The target was a BON domain-containing protein from Burkholderiales.

Target sequence: MRGVANHLELRPAVEPKDVQRQIVAALHRIATIDAGHVKVEAIGGTVALEGTVHSWAERMAAERAAWMAPGVTHVTNRVTIDSSPVP

Starting minibinder sequence: SSLEEIGILMFAGLSRRQLLAMLRNMKEYLKEHGGKMSKRERENLMEMAKALLKVARSKFGEEDPEFIEEVKEEFGEIEELYEEAEAADQ

Predicted structure:
């Protein structure tokens, strides 16, 4: 059944820089993440996260922020966890 | 309280495909870093994976049994990797 493959599409232009910016802004709103230590690269609908956080919860929060950004279809999470003792 | 409660809140707004992708990212992390992770960090990963499974079953368990089978398969692979890393840690 192939009745409705076609569309009159009014998509907002979601440029990679806008996606990256939205994710970085979301990371800054997450109080437990030092957003300066997470790098975000967006190409099309694919986002790659790199860098270091201090806990698994922070790592998952960063990945969730990427998934929630408009236009994101794939997330590769390369963020590592450095659980150094708190001074 | 706890990491499980945080995980459940984190996963609640995700689609089926997003849930599977996050679980697969956990699996890949454990494959790559399992031997270098502390025991606490491996346990935390397992708590997050269990929270994700709980959310998936709660939201999609009746309507999409094929999706739940995929989630269980990925979770089972994570369990195997966890046990391998625990054994190697000794």
């Amino acid at each position: 059944m192939r009745g409705v493959a076609n569309h009159l599409e009014l998509r907002p232009a979601v440029e990679p820089k806008d996606v990256q910016r939205q994710i970085v802004a979301a990371l800054h709103r997450i109080a437990t993440i030092d957003a300066g230590h997470v790098k975000v690269e967006a190409i099309g609908g694919t986002v790659a996260l790199e860098g270091t956080v201090h806990s698994w919860a922070e790592r998952m929060a960063a990945e969730r922020a990427a998934w929630m950004a408009p236009g994101v279809t794939h997330v590769t999470n390369r963020v590592t966890i450095d659980s150094s003792p708190v001074p | 309280s706890s990491l499980e409660e945080i995980g459940i809140l984190m996963f609640a707004g995700l689609s089926r495909r997003q849930l599977l992708a996050m679980l697969r990212n956990m699996k890949e992390y454990l494959k790559e870093h399992g031997g270098k992770m502390s025991k606490r960090e491996r346990e935390n990963l397992m708590e997050m994976a269990k929270a994700l499974l709980k959310v998936a079953r709660s939201k999609f368990g009746e309507e999409d049994p094929e999706f739940i089978e995929e989630v269980k398969e990925e979770f089972g692979e994570i369990e195997e990797l966890y046990e391998e890393a625990e054994a190697a840690d000794q």

The structures and the effect of every mutation were inferred from computed predictions, not measured.

The first mutant, G76A, was predicted to bind about as well as the starting design and was not kept. Position 76 lay in the binder's fourth helix, where neither glycine nor alanine made a lasting contact with the target. Alanine generally suits a helix better, but that brought no evident gain at the interface.

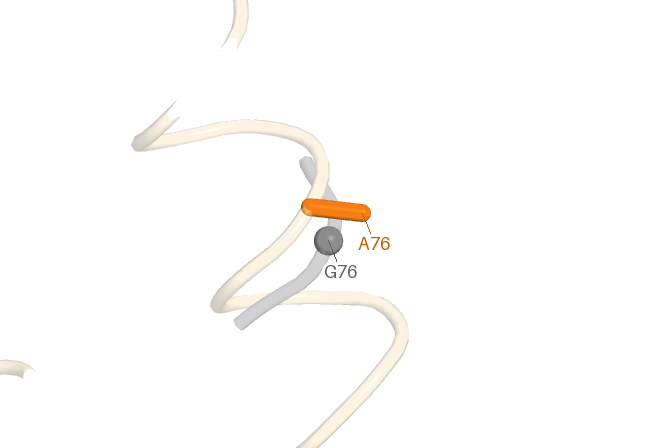
G76A, with the old side chain in gray and the new in orange; target residues, blue in close-ups, are too distant to appear here. Here and below, any dashes link polar atoms that lie close in one sampled model; only those that persist from model to model count as bonds in the text.

L9I/F11W/L14F/A21K made the modelled interaction far weaker and was discarded. Beforehand, binder A21 had rested against target W67, F11 had grazed target M60, and L14 had grazed target R64 and M68, while L9 had no stable contact. The mutant could not be placed reliably on the target, so there were no new contacts to interpret. A long, charged lysine might have crowded W67, or the larger aromatic rings might have fitted poorly, but no single mutation could be blamed.

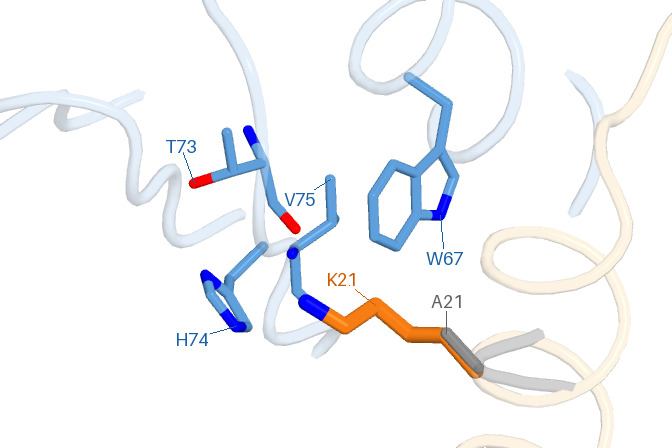
A21K beside target W67, T73, H74 and V75, with the mutant overlaid on the earlier design's pose.

A21G/N25Q/N44D/Y82L was predicted to strengthen binding and became the best design so far. In the binder's second helix, N25 had hydrogen-bonded to target E63 and the backbone of V75. Glutamine, longer by a carbon, gave up the E63 bond but lay against target E63, T76 and N77 and bonded to the backbone of V75 and N77. An amide can both donate and accept hydrogen bonds, which suits the exposed backbone of a strand.

Binder G21 kept only a light touch on target W67 and E63, D44 lay against target W56 as asparagine had, and position 82 stayed out of contact. Elsewhere, binder L14 settled against target M68, M22 reached target R64, and Q18 bonded to the backbone of target W67. The longer amide and smaller residue 21 may have reseated the helix, although their effects were not separated from the other mutations.

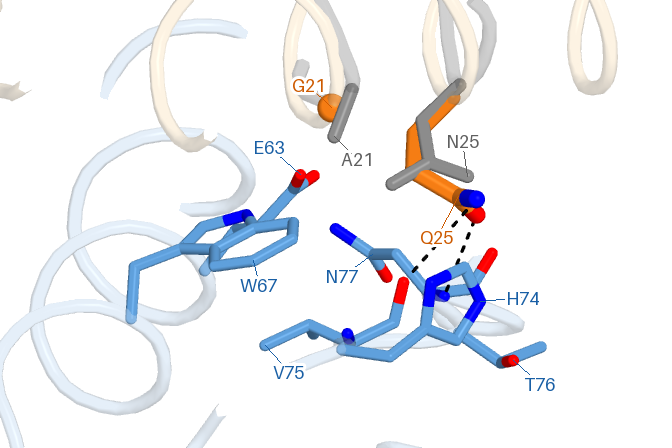
N25Q and A21G with target E63, W67 and H74 through N77.

With L14K/Y29L, the design was expected to be a far weaker binder, and the pair was dropped. Binder L14, in a loop, had made a hydrophobic contact with target M68. Y29, in the second helix, had nestled against target W56, R59 and I81 and hydrogen-bonded to the I81 backbone. No dependable arrangement of the mutant complex emerged. Leucine lacks tyrosine's ring and hydroxyl, and lysine put a charge at a nonpolar contact, so either change or both could have been responsible.

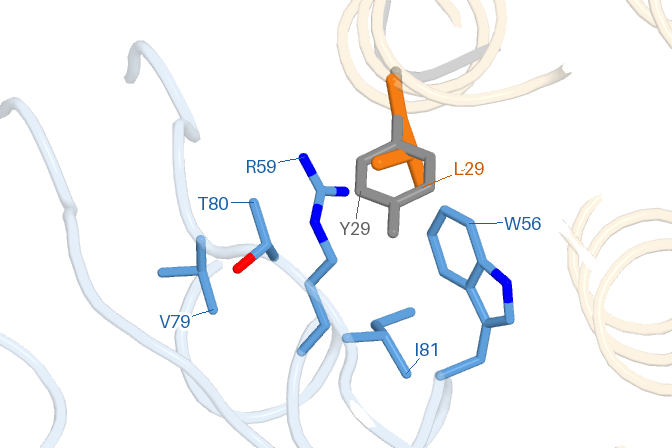
Y29L near target W56, R59, T80 and I81, with the mutant overlaid on the earlier design's pose.

F11N was predicted to bind worse and was also set aside. In the best design so far, F11 in the binder's first helix leaned on target M60, whereas asparagine only skimmed target M60 and R64. Methionine pairs well with aromatic rings, and a small polar amide probably could not cover it in the same way.

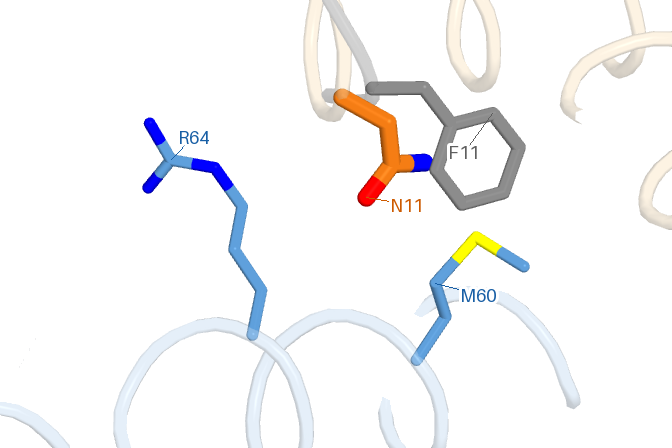
F11N with target M60 and R64.

E62R left the modelled interaction essentially unchanged and was not adopted. It reversed a charge in the binder's third helix, but neither side chain consistently reached the target.

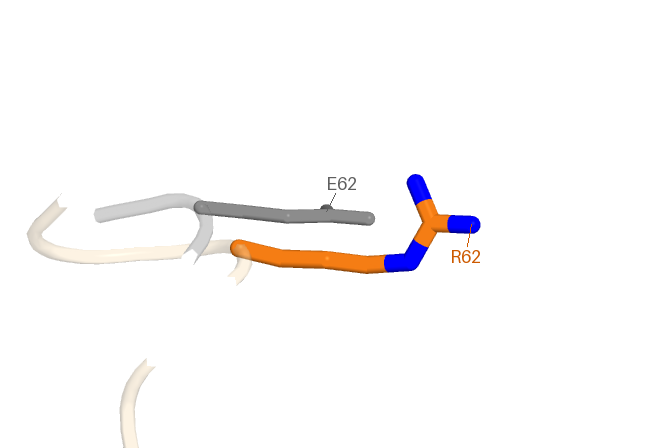
E62R, with no target residue near enough to be drawn.

For E41Y, predicted binding was again about the same, so glutamate stayed. Binder E41, in the third helix, used its backbone to hydrogen-bond to target W56 and also lay against target I81. Tyrosine preserved these contacts and added packing against W56. A backbone bond can survive a change of side chain, which may explain the tolerance, but the added contact gave no apparent benefit.

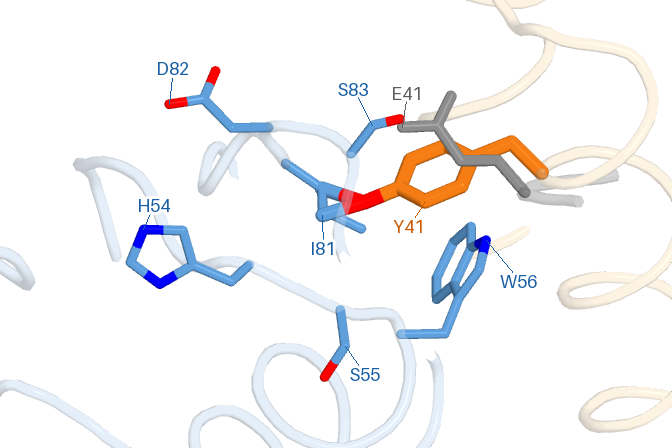
E41Y among target residues including W56, I81 and S83.

The I6Q/L9R mutant was expected to be a stronger binder and took over as the best design so far. Neither position, both in the binder's first helix, had made a persistent contact. Afterwards, Q6 just brushed target A57 and R9 remained out of contact, which did little to explain the gain. Polar side chains may have suited these sites better than hydrophobic ones, but neither mutation was tried alone.

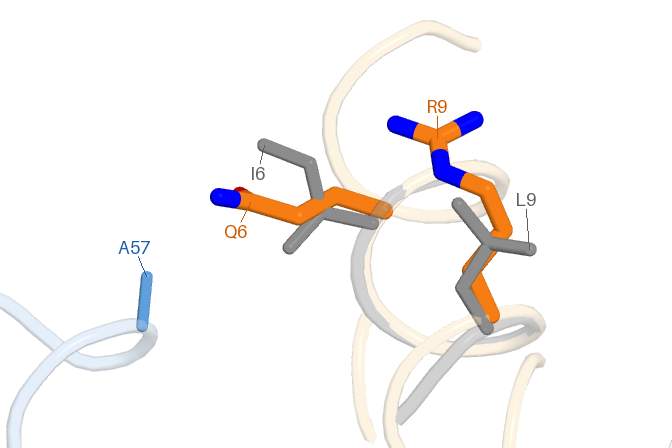
I6Q and L9R with target A57.

L52F was predicted to weaken binding and was rejected. Leucine in the binder's third helix had scarcely reached target M60. Phenylalanine pressed against it more fully, but binder M26 lost its contact with target W56. The bulky ring may have displaced its neighbours, gaining local contact at the expense of the surrounding fit.

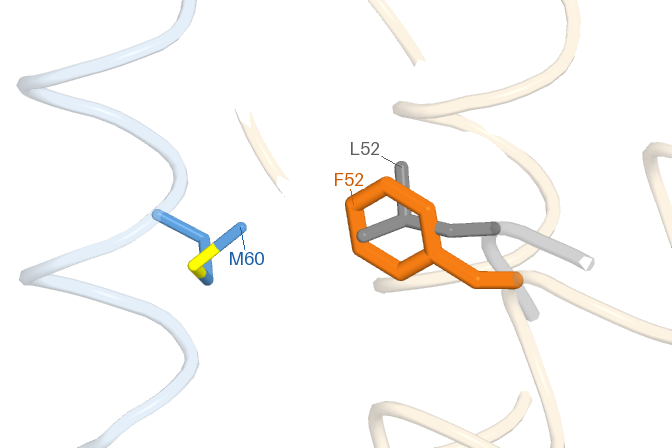
L52F with target M60.

The modelled interaction got stronger with L45G, which was carried forward into the best design so far. Binder L45, also in the third helix, had sat against target W56, and glycine hardly touched it. However, binder L30 now met W56, and Y29 gained packing against target T80 and I81. Glycine usually costs a helix some stability, but removing the leucine may have let the second helix settle more closely around the tryptophan.

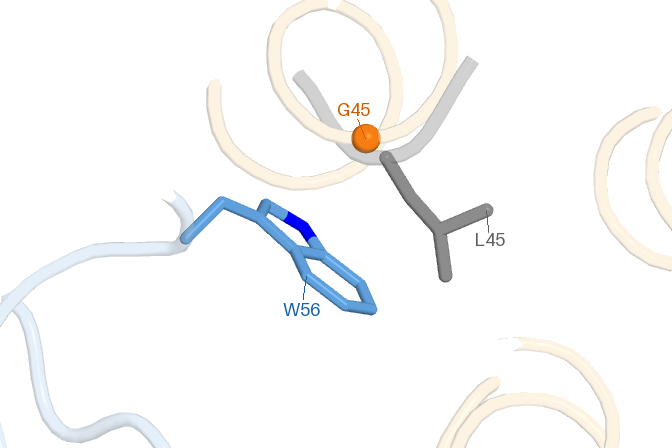
L45G with target W56.

M22H/Q25R/Y29M/M48Y was predicted to bind far worse and was not retained. Binder M22 had stretched across target M60, E63, R64 and W67, while histidine met only E63. R25 lost glutamine's hydrogen bonds to the target strand and merely grazed target R59 and N77. M29 still lay against target W56, T80 and I81 but, lacking a hydroxyl, made no bond to the I81 backbone. Y48 contacted target W56 and M60 instead of A57 and M60.

Binder H33 gained contact with target T80, but L14 and L30 lost their packing and Q18 lost its bond to target W67. The disruption spread well beyond the mutated sites and could not be assigned to any one of them.

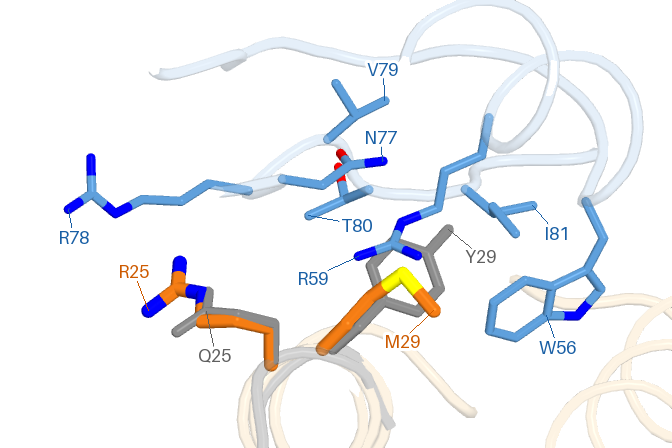
Y29M and Q25R near target W56, R59 and N77 through I81, with the old binder overlaid on the new pose.

R17Q made no appreciable difference to predicted binding and was not kept. Arginine in the binder's second helix had lain against target T73 and hydrogen-bonded to its backbone. Glutamine made no lasting contact, suggesting that this bond contributed little.

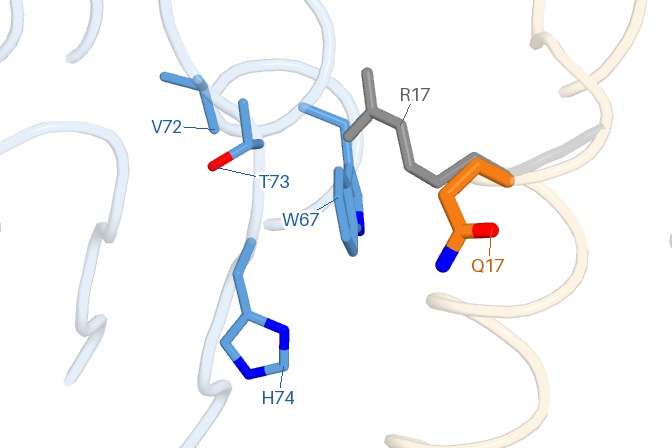
R17Q with target W67, V72, T73 and H74.

R17E was likewise expected to bind about as well as the best design so far, and arginine remained. Glutamate also lost the contacts with target T73. That even a charge reversal was tolerated supported the view that binder position 17 was peripheral.

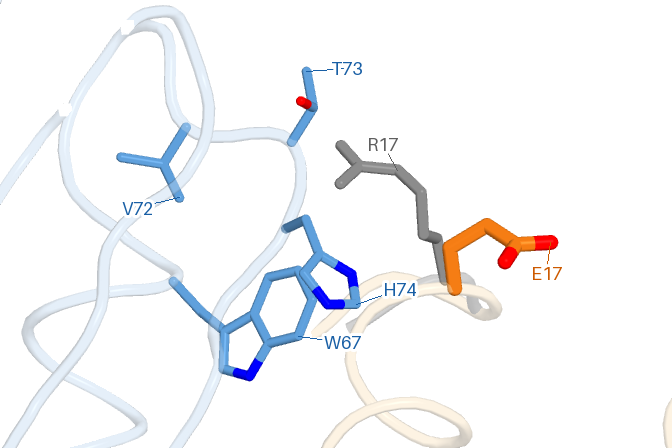
R17E with target W67, V72, T73 and H74.

Under M22L/Q25I/H33N/L52N, the modelled interaction became much weaker, and the mutant was discarded. Binder L22 held on to target M60 and E63 but no longer reached R64 or W67. I25 still lay against target E63, V75 and N77, yet its hydrocarbon side chain could not reproduce glutamine's hydrogen bonds. Binder N33 and N52 lost faint contacts with target T80 and M60, respectively. The losses at 22 and 25 seemed the likeliest causes, though neither was isolated.

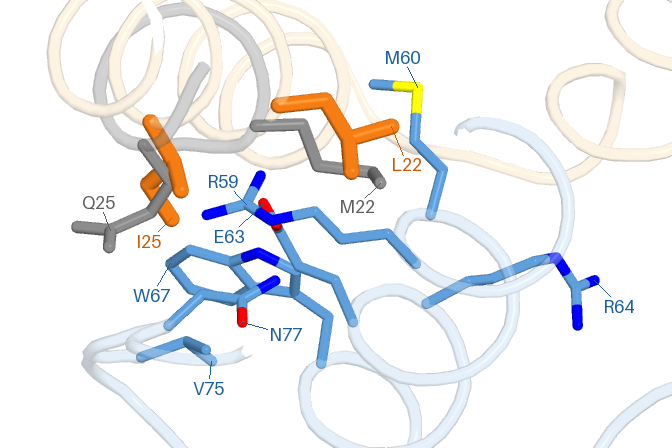
Q25I and M22L among target residues including M60, E63, R64, W67, V75 and N77.

Q25T/M26Q was predicted neither to strengthen nor to weaken binding noticeably, and was not adopted. Binder T25 lost the bonds to the backbone of target V75 and N77, but hydrogen-bonded to target E63 and still contacted E63 and N77. Q26 kept methionine's contact with target W56 and added M60, while binder R17 gained contact with target W67. The strand bonds thus appeared replaceable, perhaps because another polar contact or the extra packing compensated.

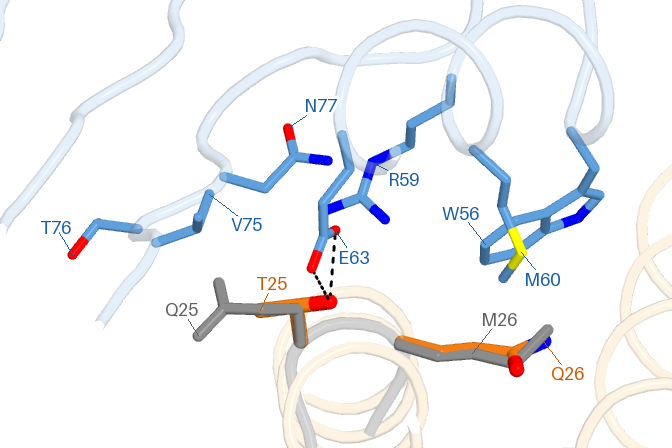
Q25T and M26Q among target residues including W56, M60, E63, V75 and N77.

With R17M/H33Q, the modelled interaction held roughly steady, so the best design so far stood. Binder M17 gave up arginine's hydrogen bond but lay against target T73 and W67. Q33, further along the second helix, only skimmed target T80, as histidine had. Both positions seemed to belong to a forgiving rim of the interface.

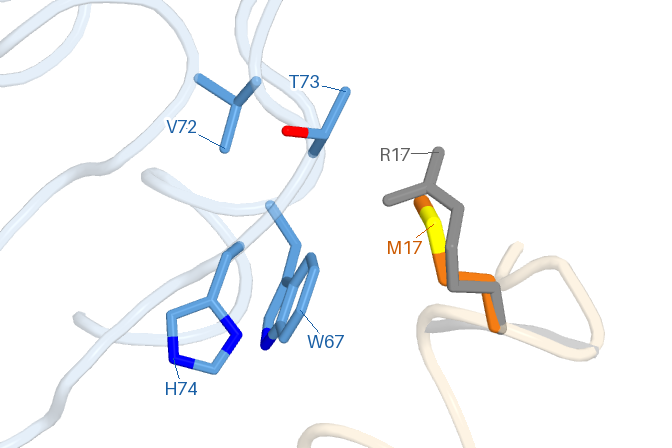
R17M with target W67, V72, T73 and H74.

L52I was expected to be an about equally strong binder and was not carried forward. Like leucine, isoleucine made only glancing contact with target M60. Set beside L52F, this suggested that the binder had room there for a leucine-sized side chain but accommodated a ring less well.

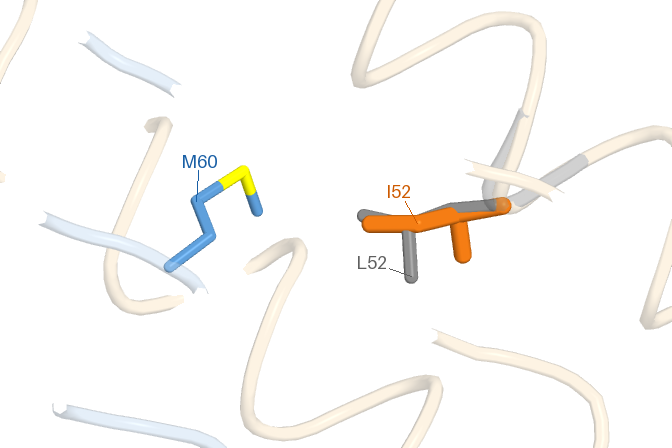
L52I with target M60.

The best design overall was the one reached with L45G. It carried I6Q/L9R/A21G/N25Q/N44D/L45G/Y82L and was predicted to bind far better than the starting design, with a confidently modelled interface.

Final sequence: SSLEEQGIRMFAGLSRRQLLGMLRQMKEYLKEHGGKMSKREREDGMEMAKALLKVARSKFGEEDPEFIEEVKEEFGEIEELLEEAEAADQ

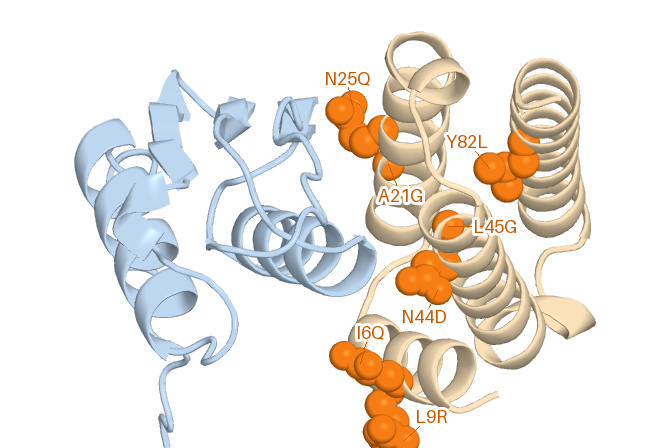
The whole final complex, with the target in pale blue, the binder in pale orange and side chains that differ from the start as orange spheres.

The predictions favored a binder that covered the target's helical face, especially W56, M60 and W67, and offered hydrogen bonds to the backbone beside it. The binder's second helix carried much of this interface. A long, flexible methionine at 22 spanned target M60 to W67, and tyrosine at 29 combined packing against target W56 with a bond to the I81 backbone. At 25, glutamine bonded to the target strand, although threonine served comparably alongside M26Q. These preferences were inferred from combined mutations. A single mutation supported an aromatic ring over a small polar residue at binder position 11. Binder M10, L14, Q18 and M48 extended the coverage of the target helix, while M26, L30, M37, E41 and D44 surrounded target W56.

The predictions also favored leaving room, with glycine at binder position 45 and a leucine-sized residue at 52, and they preferred the polar pair Q6 and R9. Positions 17, 41, 62 and 76 tolerated the substitutions tried. The changes to avoid, on this computed evidence, were asparagine at 11, phenylalanine at 52, combinations that added bulk or charge around 11, 14 and 21, and combinations that gave up methionine's reach at 22 or the tyrosine at 29.